# A minibinder against TsaE: design review

Target, tRNA threonylcarbamoyladenosine biosynthesis protein TsaE: MKSEILTFEEINKLAKKTAEILQNGGCLGLIGDLGVGKTTFTKKICSCYGIKENIKSPTFTYVMEYISENIKIYHFDVYRIMNPEEIYEIGFEDYIGEENAVVIVEWADNILDEMPEDTLYIEIEHNNEMTRKVSVYKLKNGEKYYVDFFNNNSN

Starting binder, 91 residues: QRQILTPIEIVGFGDRELLREQVEELRRVVAELRGDDPEVGFEVRFREIPRDDSESGLTREERREEVRRDSQEAADFIREEFEFRREQARQ

The predicted pose of the binder on its target:
Amino acid sequence: MKSEILTFEEINKLAKKTAEILQNGGCLGLIGDLGVGKTTFTKKICSCYGIKENIKSPTFTYVMEYISENIKIYHFDVYRIMNPEEIYEIGFEDYIGEENAVVIVEWADNILDEMPEDTLYIEIEHNNEMTRKVSVYKLKNGEKYYVDFFNNNSN
Amino acid sequence: QRQILTPIEIVGFGDRELLREQVEELRRVVAELRGDDPEVGFEVRFREIPRDDSESGLTREERREEVRRDSQEAADFIREEFEFRREQARQ
């Protein structure tokens, strides 16, 4: 998916698909400016796993842990990271190595070189009040490889 | 699906004095919320990570104001989460 114009209903469907892809663990990088919907997207993924906590992306906490019976969610907000290496002070590498854990990083573009190589990226850009411009990709050697959001055998 | 209550971890990067002051204030907020009625499974942890804030590009007063604002947001988050978890426990 490369720079497609999506309604919020379509973004919600993307969040459900993302939750299915990550249900056995993995890393998600969210990229986009303030107010484009990164935290809302995170909330939708968490709700797919039955998590009902009041999910916020506070500038102070950097990481929040949410647990259901079958999966852990680690929600990072790295907006205030000044130096990418600072994420190791909060133990980032321990979170990305944990089995059956989903690591969601808001502002992932602040720490691209530190993200796991198999990270799924969702980039959300403002388009208008009712829609967003959305890209879904992985990175290999700094190059984007777009994921076909509708290429599924979820049949 | 059953929700499992987990610790909340609050991380502070910054100047040693500002960081300590910030954590003390938040600990008071947690203590006030708990009083004599501790909730099962609710815990707040604080992690303090020193950083040289002189590289931030902010004056010391601007940095102090930023820290104060962040502390207020963290306190509001803790209050809301505490109320949410208390409501869950009543079920």

The site centres on the target strand from Y62 to I67. The preceding loop carries K52 to T61, including the aromatic F60, while R80, I81, M82 and the helical residues E86, E89, I90 and Y95 add a mix of charged and nonpolar surface. All structures and binding outcomes here come from computer prediction, and none is measured in an assay.

The starting binder has no reliably modelled position on the target. Each mutant is made from, and compared with, the incumbent, the best design so far. All changes are in the binder.

## The binder's first strand

Predicted affinity following I10->F/F13->P turns out lower. Neither this mutant nor the start docks convincingly, so contacts cannot explain the result, although proline generally suits strands poorly.

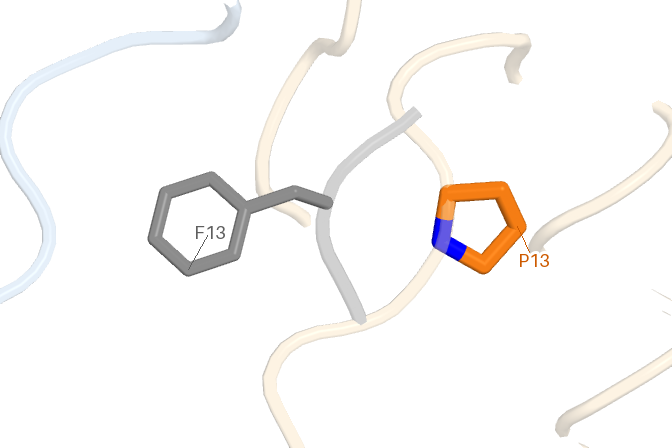
F13->P, with the old binder overlaid on the new pose and no target residue near enough to draw; close-ups show old side chains gray, new ones orange and target residues blue. Only one of the repeated predictions is pictured each time, with dashes for its possible hydrogen bonds; the description keeps to bonds found in a majority of the models.

Here I8->L/G12->F raises predicted binding greatly. The binder now takes a defined position, with L8 against target Y62 and M64, while F12 finds no consistent partner. Leucine may fit that nonpolar patch better, or replacing glycine may steady the strand; the effects cannot be separated. This mutant becomes the incumbent.

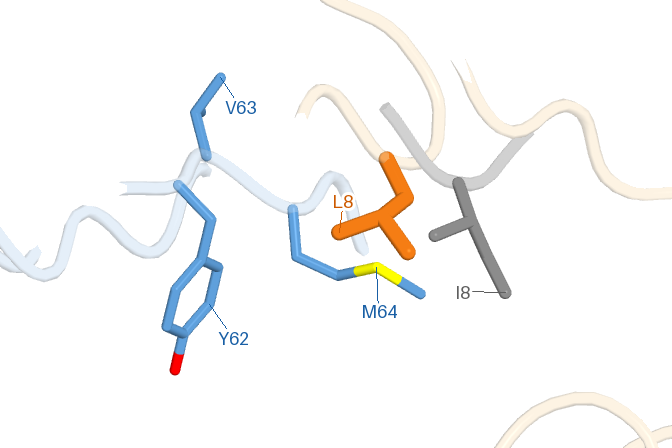
I8->L beside target Y62, V63 and M64.

For F13->Y/E55->D, the direction of predicted binding is downward. Binder F13 lies among target T61, R80, I81 and E86. Tyrosine adds a hydrogen bond to the E86 backbone but leaves T61 and R80, perhaps because its hydroxyl shifts the ring. In the binder's loop, D55 loses a faint contact with target M82.

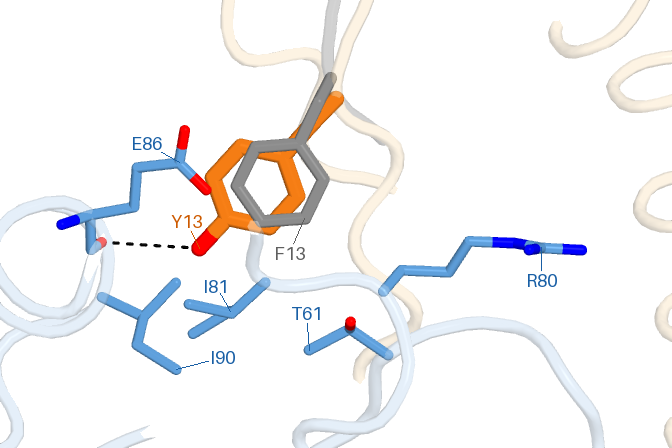
F13->Y among target T61, R80, I81, E86 and I90.

## Around target F60 and T61

After D70->Y/A74->F, the expected affinity is much lower. In the incumbent's second helix, both residues touch target F60, and D70 also hydrogen-bonds to T59 and forms a salt bridge with R80. The mutant has no dependable placement. The added rings plausibly crowd F60, and the charge facing R80 is gone.

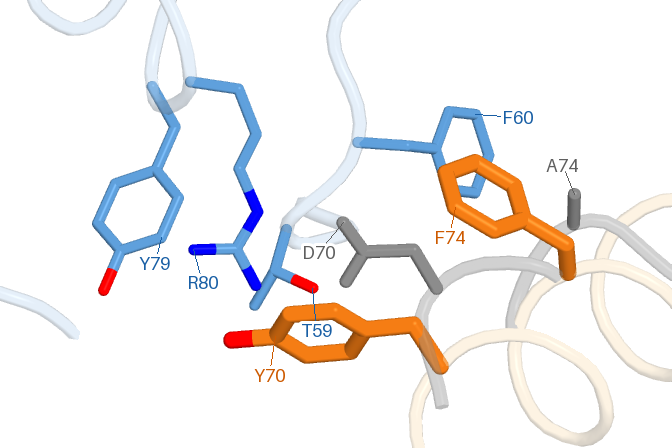
D70->Y/A74->F overlaid on the earlier pose, with target T59, F60, Y79 and R80.

Modelled affinity following V11->S/F77->W turns out far lower. Binder S11 keeps the backbone hydrogen bond to target T61 but no longer reaches I90. On the helix, W77 trades target P58 for M64, while binder L8 loses Y62. Poorer nonpolar packing is a likely cause, though either change could be responsible.

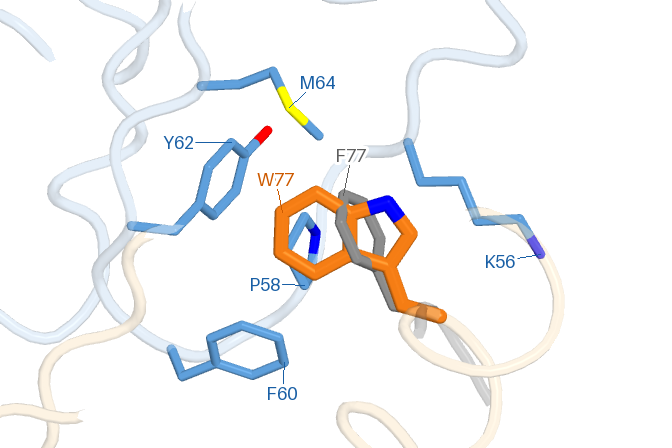
F77->W with target K56, P58, F60, Y62 and M64.

## Strand pairing near target V63 and I90

Here E9->Y/F13->K sharply lowers predicted binding. In the incumbent, E9 pairs through its backbone with target V63, and F13 occupies the patch around target I81. The mutant cannot be placed with confidence, so its contacts offer no explanation; losing the F13 ring is one possibility.

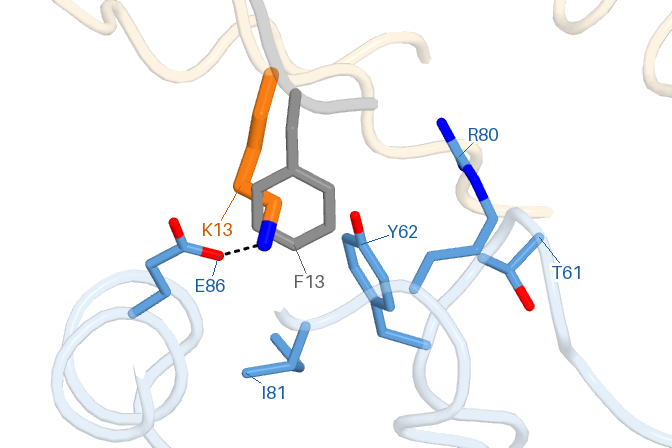
F13->K with target T61, Y62, R80, I81 and E86.

With E9->K/S56->T, computed binding moves upward. Binder K9 retains the backbone pairing, rests against target V63, and hydrogen-bonds to Y95 and the backbone of I90. Binder R47 gains a salt bridge with target E89, whereas T56 only grazes M82, which serine contacts more fully. The contacts point to lysine, though it is not tested alone. Both changes carry forward.

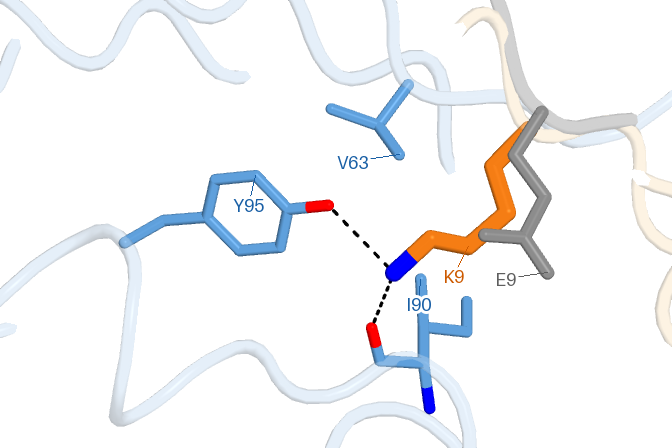
E9->K with target V63, I90 and Y95.

After V11->T, the predicted affinity is much lower. Threonine keeps the backbone bond to target T61 and still meets I90, but loses valine's packing against T61. Binder K9 also loses its hydrogen bonds to V63 and I90, and L8 leaves Y62, despite some new contacts elsewhere. Since threonine resembles valine in shape, its hydroxyl is probably unwelcome in this nonpolar spot.

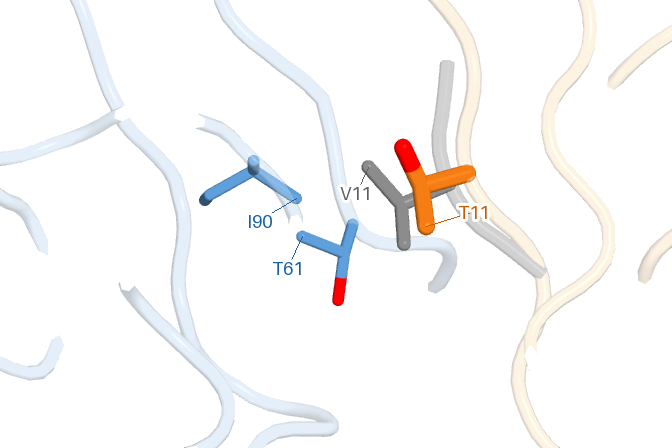
V11->T with target T61 and I90.

Computed affinity following V11->T/P50->D also turns out far lower. The binder no longer has a well-defined position. Its P50, on the second strand, has no lasting target contact in the incumbent, and V11->T is already costly alone, so the aspartate's effect is unclear.

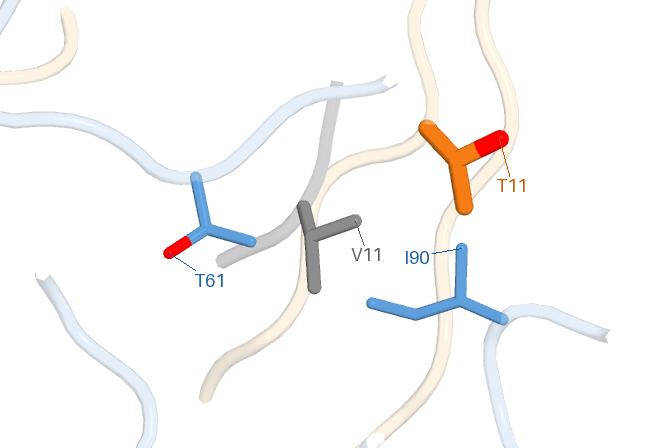
V11->T overlaid on the earlier pose, with target T61 and I90.

## Target E65 to I67 and the K52 loop

Here P7->I raises predicted binding. Proline only brushes target V63 to E65, whereas isoleucine lies against E65 and pairs with its backbone. Binder L5 now pairs with target I67, T6 meets Y66, and F84 reaches N54, although K9 loses its packing against V63 and D70 its bond to T59. Isoleucine favors strands and supplies the backbone NH that proline lacks, which likely lets the shared sheet extend. This mutant is the new incumbent.

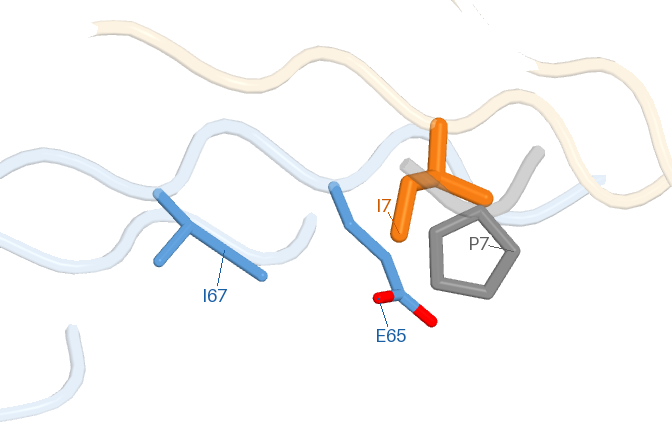
P7->I alongside target E65 and I67.

For D70->N/F84->W, modelled binding heads downward. Neutral N70 replaces the salt bridge to target R80 with a hydrogen bond and loses F60. Binder W84 covers target K52 to N54 as phenylalanine does, but neighbouring R85 loses its bond to the K52 backbone. The missing charge is a reasonable suspect, with the larger ring not ruled out.

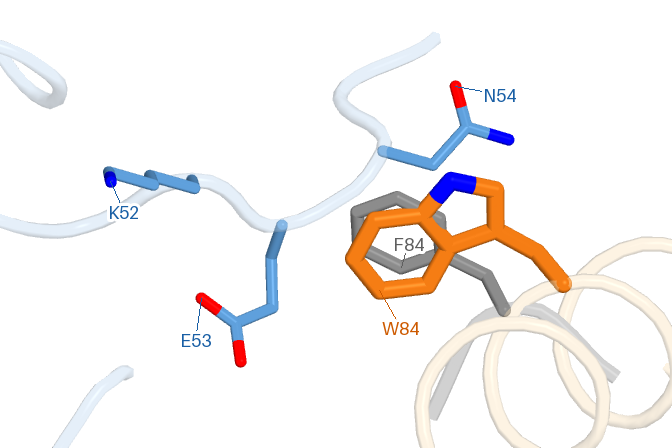
F84->W with target K52, E53 and N54.

After F77->Y/F84->T, the expected affinity is lower. Binder Y77 stays on target F60 but exchanges I55 for K56, P58 and M64. The small T84 gives up the contact with target K52 to N54. Either the rearranged ring or the uncovered loop could account for the decline.

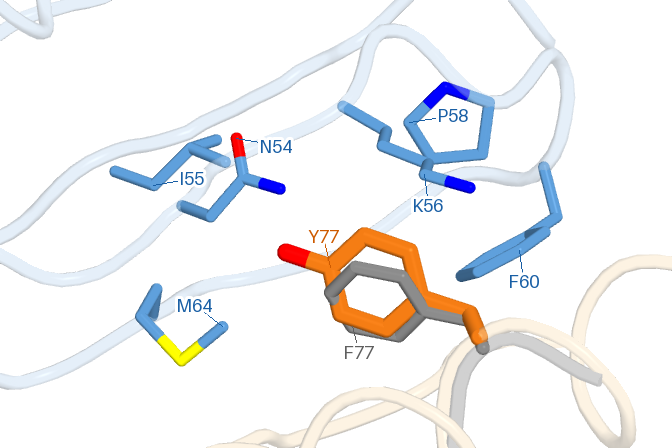
F77->Y with target N54, I55, K56, P58, F60 and M64.

Predicted affinity following I7->P/R47->E turns out much lower. Proline keeps a backbone bond to target E65, but the pairing of binder L5 with I67 disappears. Binder E47 loses arginine's salt bridge and hydrogen bond to target E89, leaving an acid near an acid. Restoring proline undoes an earlier gain, and the charge reversal probably adds to the cost.

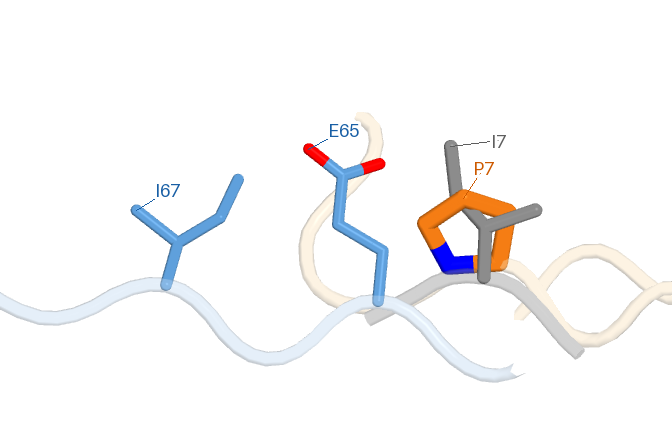
I7->P alongside target E65 and I67.

## Side chains along the paired strands

Here K9->F/E66->Q keeps modelled binding about steady. Binder F9 preserves the backbone bond to target V63 and swaps the Y95 hydrogen bond for contact with E65. Binder Q66 loses the salt bridge to target R80. These polar contacts may be dispensable, or the ring may compensate for them. The incumbent stays.

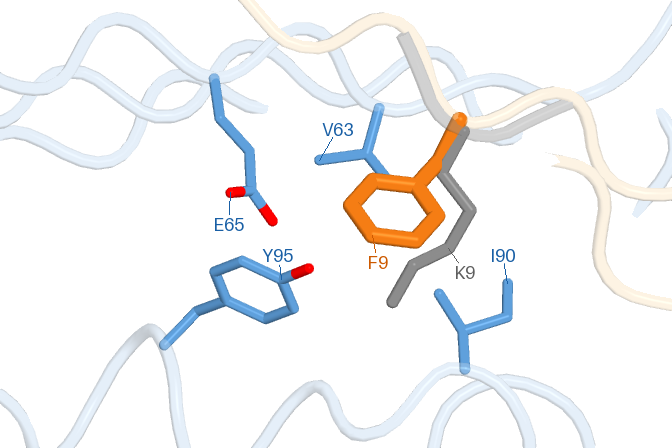
K9->F with target V63, E65, I90 and Y95.

With L5->Y/F84->V, predicted binding shows no clear movement. Binder Y5 keeps the backbone bond to target I67 without leucine's side-chain contact. V84 lets go of target K52 to N54, while binder F77 picks up N54. The F84 ring thus seems replaceable, which casts suspicion on tyrosine in F77->Y/F84->T. Neither change is kept.

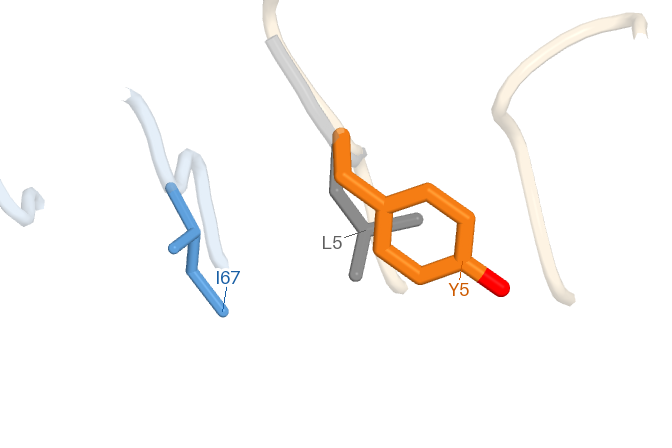
L5->Y beside target I67.

After L8->R, the computed affinity is far lower. Arginine still touches target M64 but loses Y62. This single change suggests that the patch needs a compact nonpolar partner and offers little to offset burying a charge.

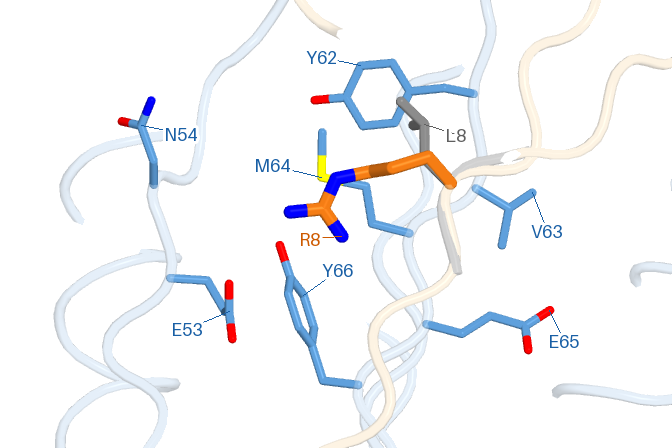
L8->R with target E53, N54 and Y62 to Y66.

Expected affinity following F13->K/E81->Y turns out much lower. Binder K13 forms a salt bridge with target E89 but vacates the patch of T61, R80, I81 and E86, and binder R47 loses its own bridge to E89. Binder Y81 rests on target E53, where glutamate only skims N54 and M64. Losing the F13 ring is the likelier cause, though it is not isolated.

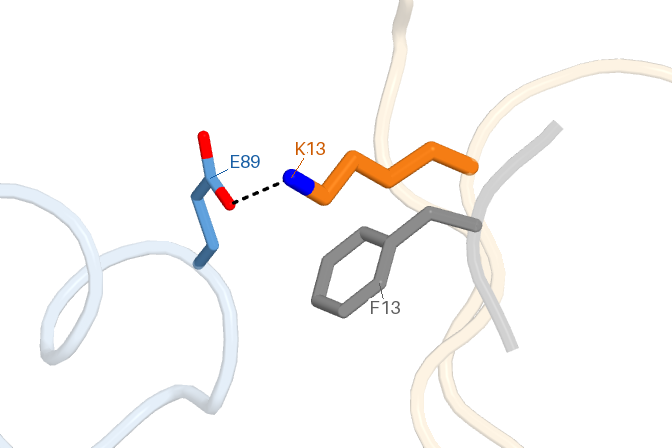
F13->K with target E89, the old binder overlaid on the new pose.

## The whole interface

The best design is the P7->I mutant, which carries P7->I/I8->L/E9->K/G12->F/S56->T relative to the start. Its predicted binding is far better than the start's, and its interface is confidently modelled.

Its sequence: QRQILTILKIVFFGDRELLREQVEELRRVVAELRGDDPEVGFEVRFREIPRDDSETGLTREERREEVRRDSQEAADFIREEFEFRREQARQ

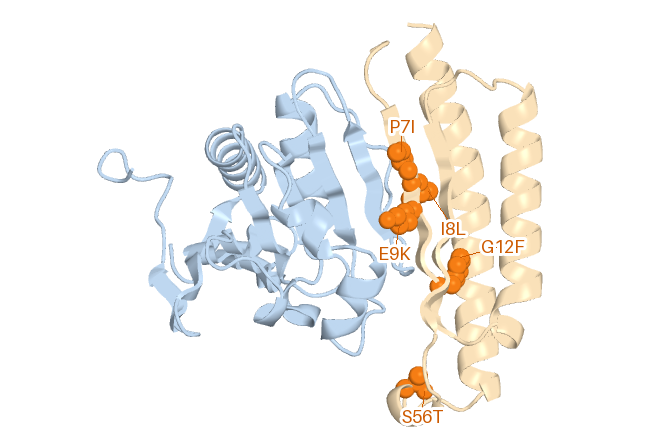
The whole complex, with the target pale blue, the binder pale orange and side chains that differ from the start as orange spheres.

The predictions favor a binder strand that extends the target's sheet, with binder positions 5, 7, 9 and 11 pairing with target I67, E65, V63 and T61. Position 7 does better with strand-forming isoleucine than with proline. The clearest side-chain preferences are nonpolar: leucine at 8 against target Y62 and M64, and valine at 11 against T61 and I90. Phenylalanine also appears preferred at 13, although every replacement there comes with a second change.

Around that strand, on evidence from paired changes, the predictions favor small A74 and aromatic F77 over target F60, an acid at binder 70 facing target R80, and arginine at binder 47 facing target E89. Binder positions 5, 9, 66 and 84 appear to allow some variation. What the predictions disfavor is proline in the pairing strand, polar or charged side chains at 8, 11 and 13, bulky rings at 70 and 74 together, and an acid at 47.